User: The target is protein S100: MAKMSSPTETERCIESLIAVFQKYAGKDGNKTNLSKTEFLSFMNTELAAFTKSQKDAGVLDRMMKRLDVNSDGQLDFQEFLNLIGGLAVACHESLTSSRKFI
The starting antibody Fv is: VH: QVQLVQSGAEVKKPGSSVKVSCKASGGSFVLDVIHWVRQAPGQGLEWIGRILVLAGKANYNQKFKGRATITADKSTSTAYMELSSLRSEDTAVYYCARESLVGPGSDVYWGQGTLVTVSS VL: QIQLTQSPSSLSASVGDRVTITCSASSSDSDIYWYQQKPGKAPKAWIYYGTNLVSGVPSRFSGSGSGTDYTLTISSLQPEDFATYYCQQEYGTLWTFGGGTKVEIK

The predicted pose of the binder on its target:
Amino acid sequence: MAKMSSPTETERCIESLIAVFQKYAGKDGNKTNLSKTEFLSFMNTELAAFTKSQKDAGVLDRMMKRLDVNSDGQLDFQEFLNLIGGLAVACHESLTSSRKFI
Amino acid sequence: QVQLVQSGAEVKKPGSSVKVSCKASGGSFVLDVIHWVRQAPGQGLEWIGRILVLAGKANYNQKFKGRATITADKSTSTAYMELSSLRSEDTAVYYCARESLVGPGSDVYWGQGTLVTVSS
Amino acid sequence: QIQLTQSPSSLSASVGDRVTITCSASSSDSDIYWYQQKPGKAPKAWIYYGTNLVSGVPSRFSGSGSGTDYTLTISSLQPEDFATYYCQQEYGTLWTFGGGTKVEIK
């Protein structure tokens, strides 16, 4: 993504999501996708509180399998954004319904 | 409490289409994976496909690709399965089943089933 | 592609009997579920990940196995256990069911 001059707050959020994805993707040579290992690292580092709250050792494996719509064993940027968007919607729902999610 | 409520029984003629609905309550629908499974009289369970709600993307059993369409409406928390070009062998009970991107692996919930009868 | 071979297809047993049902998968990726289904009812999740009982399932049920071969066992059959049991594998985005095992009263 081209760097924006004087980015708005939303543009900064978009840039940050791209940067986080790129920080974890490609340690095994494929910079466009997250491997299973890279996904686990991302979840345990960037979403650690959420991951611990699930109380299920297999949650990350299931999450990756279910998010991997094209069944290639890796998560591309679109699949990564799908997770982030779903979590954001779920968090927003909990705030409007007095239901705690994270 | 997680619940799935499906639309009522339908009688259809060969060559027509049917659209079965599955309304979810409880949990967070945006994080759901909704599966569709059918069971012909006296037969076993047959997977049709699934939808990842947050992505709006469906995956299908190859047997049904081209005839089945699975969709979801986030505003009503409802998933749909439409089967076209119906034949007598499509007579079955159609189930929706719900699992989530999050939560325990034991949490697979089923709707009550919708009988679709195809006869001339 | 992914296939589950479930055996036997049916069996007759008496209350108190030990019942064993087997499921063989064509792939060793073992997200194996077992479901119980009673006539006219939707299936219920019974065992997940091959060995773990769903909450509320009686302890007379057990799951075992690894790789491609899995077993559901009822140590002492009770009247409420007469049902059809299905194994199921989740492989990637796909679900595959075994053919089912109908457990009938003798």
């Amino acid at each position: 993504m081209a760097k924006m001059s004087s980015p708005t707050e939303t543009e900064r959020c978009i840039e940050s999501l791209i940067a986080v994805f790129q920080k974890y993707a490609g340690k095994d040579g494929n910079k466009t996708n997250l491997s299973k290992t890279e996904f686990l690292s991302f979840m345990n580092t960037e979403l650690a509180a959420f991951t611990k709250s699930q109380k299920d050792a297999g949650v990350l494996d299931r999450m990756m399998k279910r998010l991997d719509v094209n069944s290639d064993g890796q998560l591309d940027f679109q699949e990564f954004l799908n997770l982030i968007g779903g979590l954001a919607v779920a968090c927003h729902e909990s705030l409007t319904s007095s239901r705690k999610f994270i | 409490q997680v619940q799935l409520v499906q639309s009522g029984a339908e009688v259809k003629k060969p060559g027509s289409s049917v659209k079965v609905s599955c309304k979810a309550s409880g949990g967070s629908f945006v994080l759901d994976v909704i599966h569709w499974v059918r069971q012909a009289p006296g037969q076993g369970l047959e997977w049709i496909g699934r939808i990842l709600v947050l992505a709006g993307k469906a995956n299908y059993n190859q047997k049904f690709k081209g005839r089945a369409t699975i969709t979801a409406d986030k505003s009503t928390s409802t998933a749909y399965m439409e089967l076209s070009s119906l034949r007598s062998e499509d007579t079955a009970v159609y189930y929706c089943a719900r699992e989530s991107l999050v939560g325990p692996g034991s949490d697979v919930y089923w709707g009550q089933g919708t009988l679709v009868t195809v006869s001339s | 592609q992914i296939q589950l071979t479930q055996s036997p297809s049916s069996l007759s047993a008496s209350v108190g009997d030990r019942v064993t049902i087997t499921c063989s998968a064509s792939s060793s990726d073992s997200d194996i579920y077992w479901y119980q289904q009673k006539p006219g009812k939707a299936p219920k999740a019974w065992i997940y990940y091959g060995t773990n009982l769903v909450s509320g399932v009686p302890s007379r049920f057990s799951g075992s196995g690894s790789g491609t071969d899995y077993t559901l066992t009822i140590s002492s059959l009770q009247p409420e256990d007469f049902a059809t049991y299905y194994c199921q594998q989740e492989y990637g985005t796909l679900w595959t069911f075994g053919g089912g095992t109908k457990v009938e009263i003798k």

Expert: All structures and binding outcomes here are computed, not measured. H: and L: mark heavy- and light-chain residues, target residues have no prefix, and numbering is sequential along each chain.

User: L:Asp31 forms a salt bridge with Lys65. Should L:D31E be avoided?

Expert: Not necessarily; it's predicted to be neutral. The longer glutamate loses the bridge and only grazes Arg62, suggesting that this bridge is dispensable. The starting Fv remains the working design.

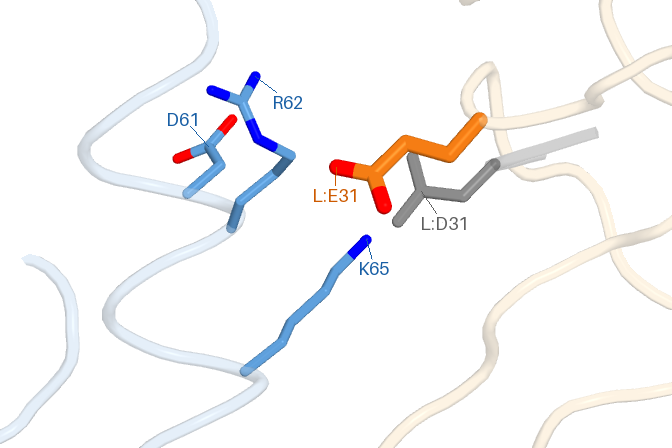
L:D31E is shown with Asp61, Arg62 and Lys65 (old side chain gray, new orange, target blue). Only one of the repeated predictions is pictured each time, with dashes for its possible hydrogen bonds; a bond that most other predictions lack is treated as absent in the text.

User: H:Leu31 contacts Gly86, Ala90 and Phe101, and H:Leu101 contacts Arg66 and Leu67. L:Tyr33 grazes Arg66, while L:Tyr49 hydrogen-bonds to Arg62. Tell me if H:L31K/H:L101G/L:Y33Q/L:Y49M compromises binding.

Expert: Yes, predicted binding is severely compromised, and no reliable complex emerges. Lost hydrophobic packing may be responsible, but no single mutation can be blamed.

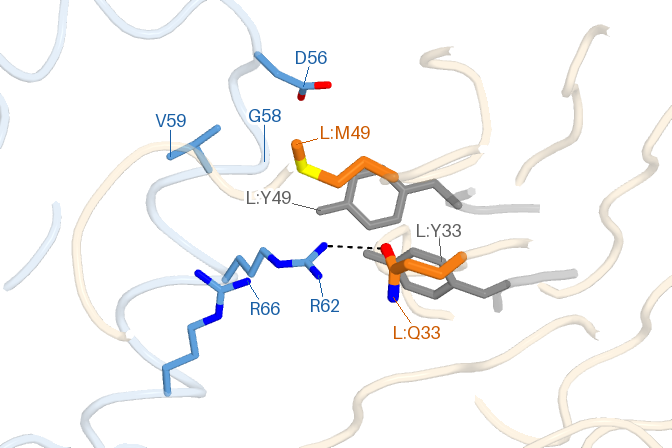
L:Y49M/L:Y33Q is shown with Asp56, Arg62 and Arg66.

User: H:Val33 rests against Arg66. Is H:V33W likely to hurt the interaction?

Expert: Yes, it's expected to hurt badly. The mutant cannot be placed with confidence, perhaps because tryptophan is too bulky beside Arg66.

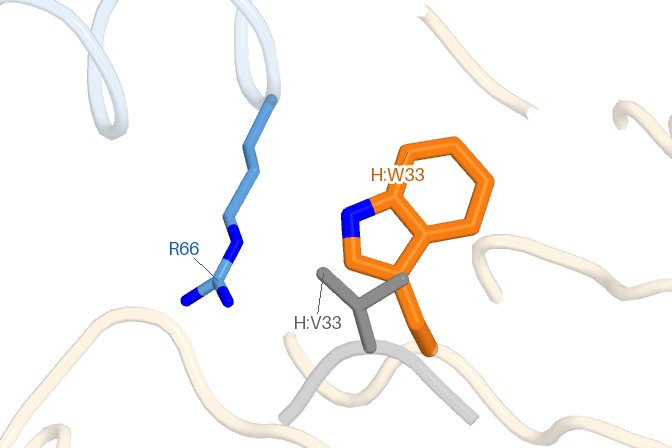
H:V33W is shown with Arg66.

User: H:Val102, in CDR-H3, leans on Phe50. Should H:V102P be avoided?

Expert: Yes, predicted binding drops sharply, leaving no dependable structure. Proline restricts the backbone and may distort the loop.

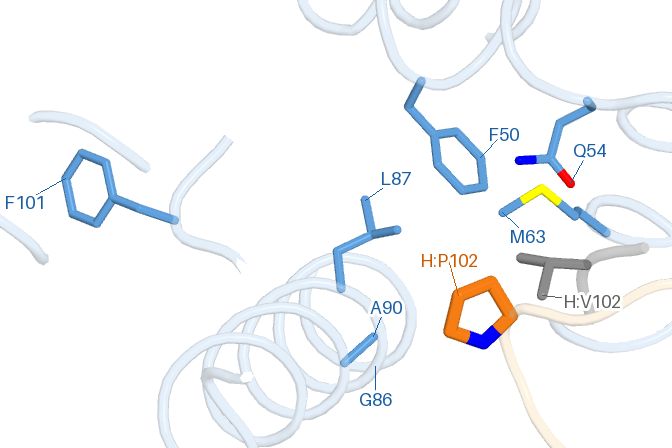
H:V102P is shown with Phe50, Gln54 and Met63.

User: H:Ser28 hydrogen-bonds to Glu93, H:Leu54 contacts Asn82 and Gly86, H:Val102 meets Phe50, and L:Asp31 pairs with Lys65. Tell me if H:S28R/H:L54I/H:V102E/L:D31I compromises binding.

Expert: Yes, modelled binding is far weaker, and the arrangement is uncertain. Burying a charge beside Phe50 could be costly, though this mutant doesn't isolate that effect.

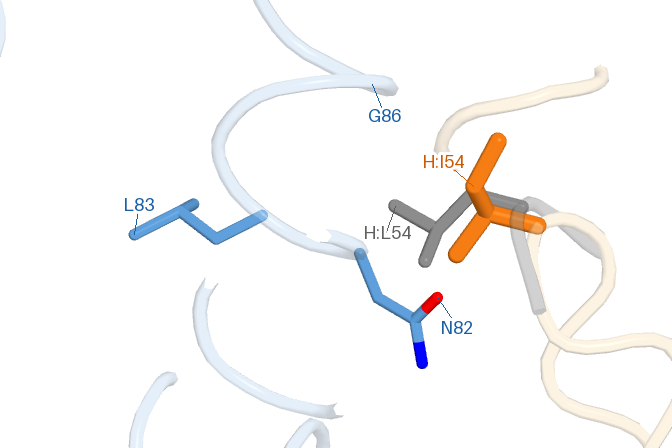
H:L54I is shown with Asn82, Leu83 and Gly86.

User: H:Ala55, in CDR-H2, just reaches Asn82. Could you let me know whether H:A55F is likely to hurt?

Expert: No, it's predicted to help greatly, and this mutant becomes the working design. The ring lies against Leu67, Val69, Leu75, Glu79 and Asn82, apparently filling a largely hydrophobic pocket that alanine leaves empty. Nearby, H:Leu52 gains contact with Val69 and H:Leu54 with Leu83, although H:Gly103 loses its backbone hydrogen bond to Arg62.

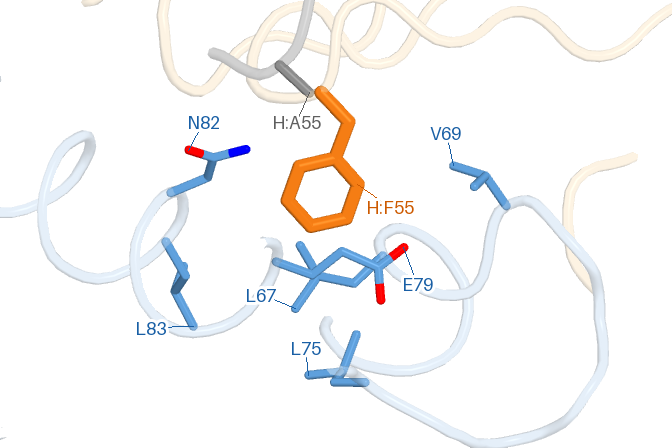
H:A55F is shown with Leu67, Val69, Leu75, Glu79 and Asn82.

User: H:Val102 still contacts Phe50. Should H:V102N be avoided?

Expert: Yes, computed binding drops. Asparagine keeps the Phe50 contact, but H:Gly103 loses its backbone hydrogen bond to Gln54. Despite some contacts gained elsewhere, a polar amide probably suits this nonpolar spot less well than valine.

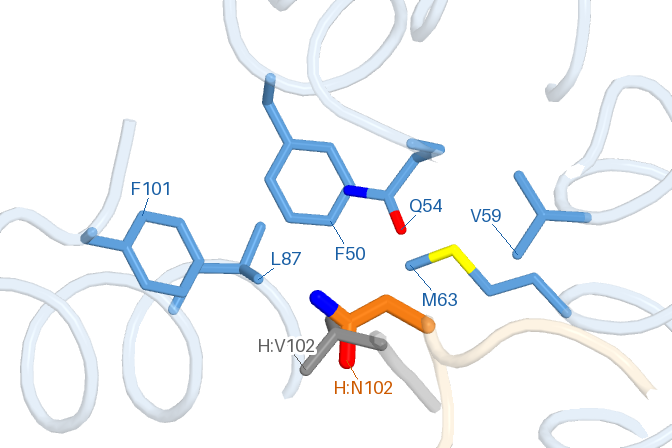
H:V102N is shown with Phe50, Gln54, Val59 and Met63.

User: L:Thr93 skims Lys65, Asp68 and Val69. Tell me if L:T93V compromises binding.

Expert: No, predicted binding is intact. Valine brushes the same residues, so this CDR-L3 position seems peripheral. The working design keeps threonine.

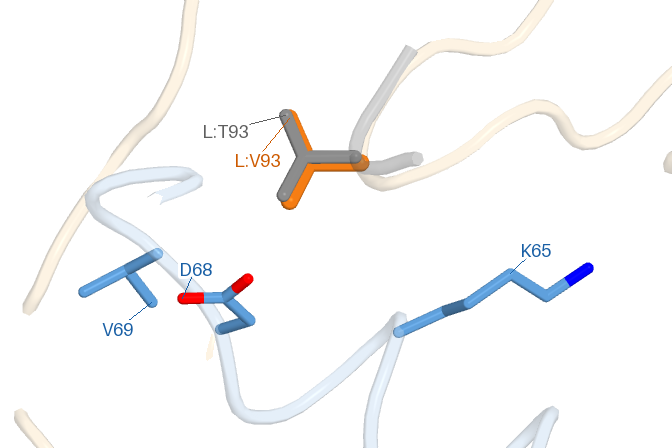
L:T93V is shown with Lys65, Asp68 and Val69.

User: H:Leu31, in CDR-H1, lies along a target helix at Gly86, Leu87 and Ala90. Is H:L31M likely to hurt?

Expert: No, the modelled interaction stays about the same. Methionine still covers Gly86 and Leu87, plausibly because it is similarly sized and nonpolar. The working design is unchanged.

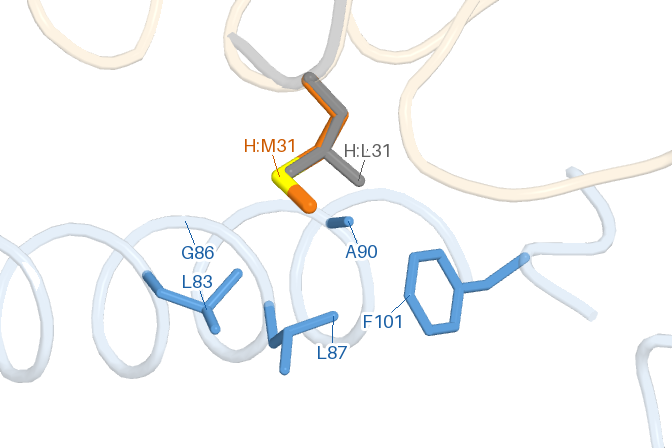
H:L31M is shown with Gly86, Leu87 and Ala90.

User: H:Leu54 sits against Asn82 and Leu83. Should H:L54F be avoided?

Expert: Yes, predicted binding falls steeply, with no trustworthy placement. A rigid ring may not fit so close to the helix.

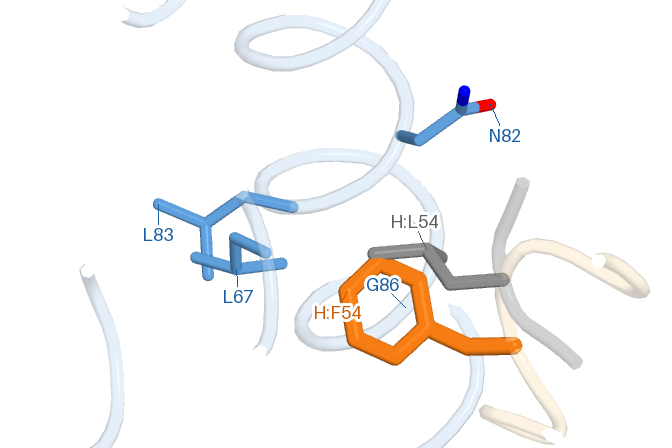
H:L54F is shown with Asn82, Leu83 and Gly86.

User: With H:Phe55 present and H:Val102 against Phe50, tell me if H:V102P compromises binding.

Expert: Yes, predicted binding is again severely compromised and the complex unresolved. The improved CDR-H2 packing apparently cannot offset proline in CDR-H3.

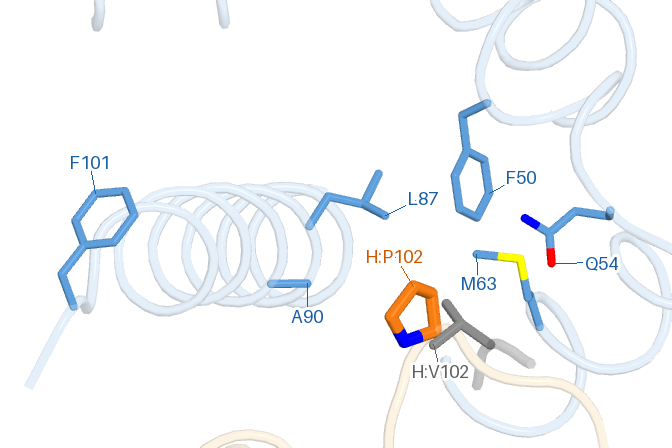
H:V102P is shown with Phe50, Met63 and Leu87.

User: H:Phe55 nestles among Leu67, Val69, Leu75, Glu79 and Asn82. Could you let me know whether H:F55W is likely to hurt?

Expert: Yes, it's expected to do great harm. No convincing bound structure emerges; the pocket may be too small for tryptophan.

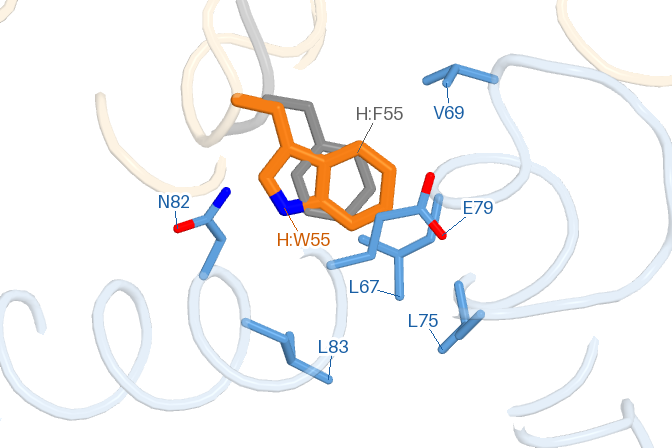
H:F55W is shown with Leu67, Val69, Leu75 and Asn82.

User: H:Leu52 contacts Leu67 and Val69, and H:Ser100 makes a backbone hydrogen bond to Arg66. L:Tyr33 grazes Arg66, and L:Tyr49 rests on Arg62. Should H:L52I/H:S100G/L:Y33L/L:Y49F be avoided?

Expert: Yes, computed binding drops drastically. Without a reliable structure, the contacts offer no explanation, and the mutations' effects cannot be separated.

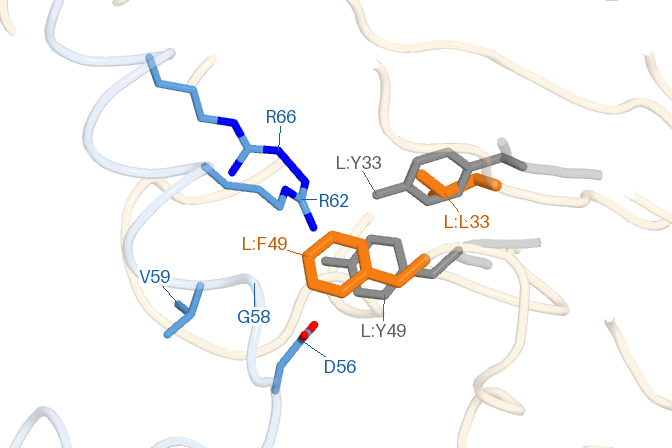
L:Y49F/L:Y33L is shown with Asp56, Arg62 and Arg66.

User: H:Phe55 occupies the pocket by Leu67, Val69 and Leu75. Tell me if H:F55S compromises binding.

Expert: Yes, predicted binding is compromised. Serine only brushes Val69 and Asn82, and H:Leu54 loses Leu83. With alanine and tryptophan also faring worse, phenylalanine appears to match the pocket's size.

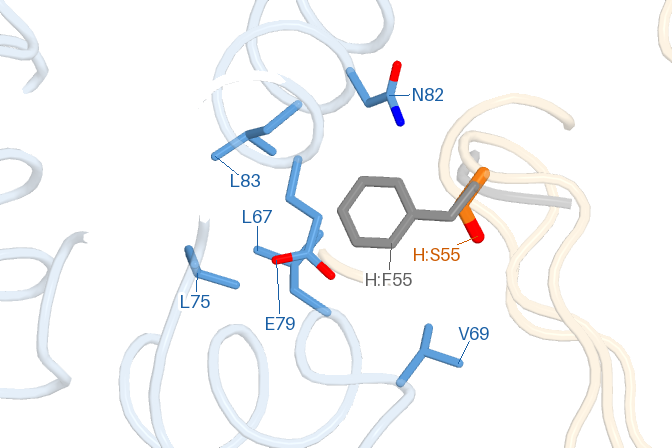
H:F55S is shown with Leu67, Val69, Asn82 and Leu83.

User: L:Tyr49, in CDR-L2, lies against Arg62. Is L:Y49E likely to hurt?

Expert: No, the predicted interaction is about the same, and tyrosine stays. Glutamate forms a salt bridge with Arg62 but approaches the negatively charged Asp56, while the bridges from L:Asp31 to Arg62 and L:Asp29 to Lys65 disappear. Gains and losses probably cancel.

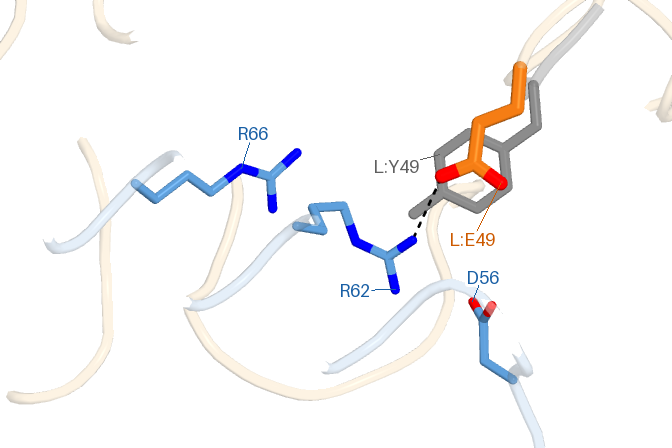
L:Y49E is shown with Asp56, Arg62 and Arg66.

User: H:Leu52 presses against Leu67 and Val69. Should H:L52Y be avoided?

Expert: Yes, modelled binding plunges, and the antibody's position becomes uncertain. Tyrosine's larger, polar-tipped ring may crowd this hydrophobic patch.

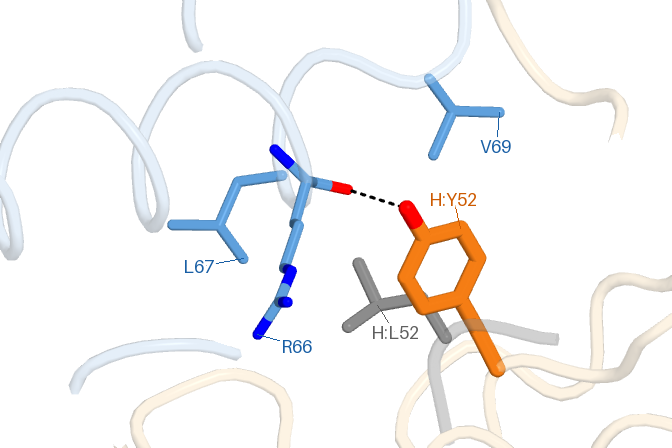
H:L52Y is shown with Arg66, Leu67 and Val69.

User: H:Glu99, in CDR-H3, lies against Arg66 and forms a salt bridge with it. Tell me if H:E99I compromises binding.

Expert: It doesn't; it strengthens predicted binding and joins H:A55F in the working design. Isoleucine keeps the packing without the bridge, L:Tyr33 gains a hydrogen bond to Arg66, and L:Asp31 loses its bridge to Lys65. Burying glutamate may cost more than its charge pairing repays, since Arg66 has other polar partners.

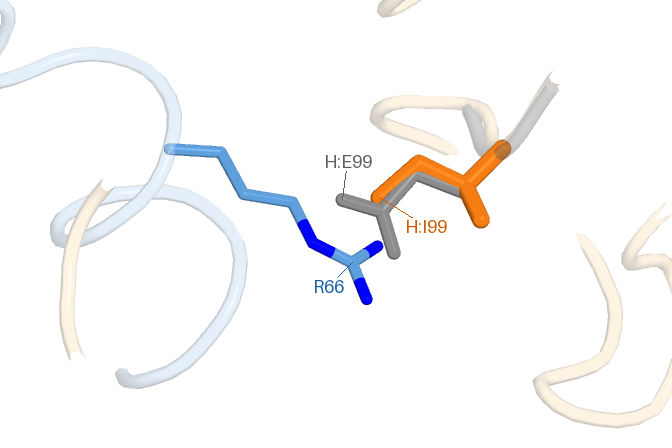
H:E99I is shown with Arg66.

User: H:Leu31 contacts Gly86, Leu87 and Ala90, while H:Val33 now has no consistent contact. H:Leu54 meets Asn82 and Leu83, and L:Thr93 skims Lys65, Asp68 and Val69. Is H:L31M/H:V33L/H:L54M/L:T93V likely to hurt?

Expert: No, it's actually predicted to help, and all these mutations are kept. H:Met31 contacts Leu87 and Ala90, H:Leu33 reaches Arg66, H:Met54 covers Leu83 and Gly86, and L:Val93 remains peripheral. H:Phe55 also gains Leu83, and H:Leu101 gains Met63. H:L31M and L:T93V are each neutral in an earlier background, which hints at a better fit from H:V33L or H:L54M, but neither is tested alone.

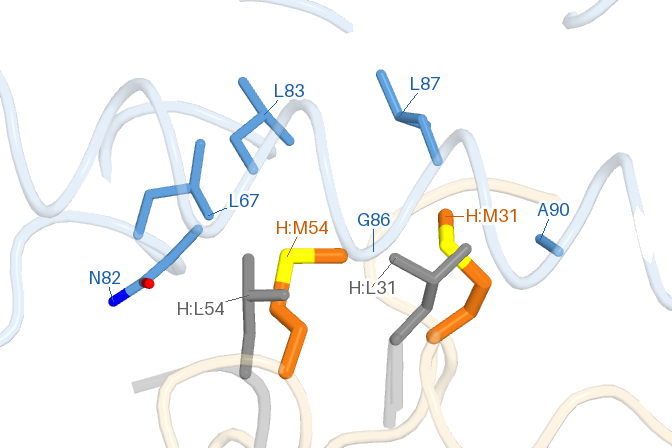
H:L31M/H:L54M is shown with Leu83, Gly86, Leu87 and Ala90.

User: Which design is best overall?

Expert: H:L31M/H:V33L/H:L54M/H:A55F/H:E99I/L:T93V, predicted to bind far better than the start: VH: QVQLVQSGAEVKKPGSSVKVSCKASGGSFVMDLIHWVRQAPGQGLEWIGRILVMFGKANYNQKFKGRATITADKSTSTAYMELSSLRSEDTAVYYCARISLVGPGSDVYWGQGTLVTVSS VL: QIQLTQSPSSLSASVGDRVTITCSASSSDSDIYWYQQKPGKAPKAWIYYGTNLVSGVPSRFSGSGSGTDYTLTISSLQPEDFATYYCQQEYGVLWTFGGGTKVEIK

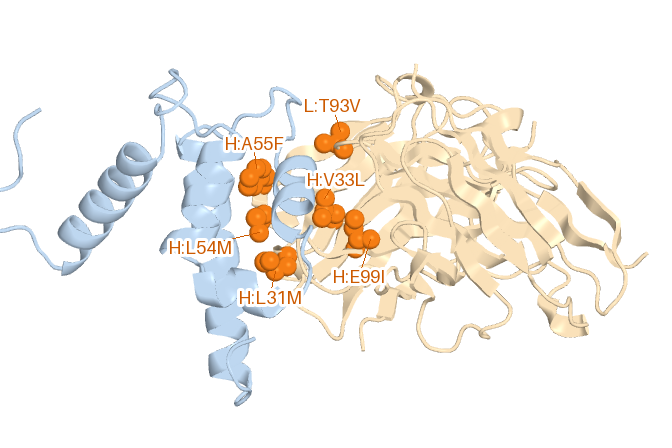
The final complex shows the target in pale blue, the binder in pale orange and the mutated side chains as orange spheres.

User: What does this target want from a binder?

Expert: The predictions favor closely fitted hydrophobic side chains on the heavy chain. The clearest case is H:Phe55 beside Leu67, Val69 and Leu83, flanked by the aliphatic H:Leu52 and H:Met54. H:Val102 suits Phe50, H:Leu101 covers Met63 and Leu67, and either leucine or methionine serves at H:31.

Around Arg66, they favor nonpolar packing from H:Ile99, accompanied by H:Leu33, with L:Tyr33 and L:Glu90 as polar partners. The light-chain bridges to Arg62 and Lys65 seem more negotiable, as does L:93.

They disfavor tryptophan at H:33 or H:55, small residues at H:55, tyrosine at H:52, phenylalanine at H:54, and proline or asparagine at H:102. Extra bulk appears to help only where the target leaves room for it.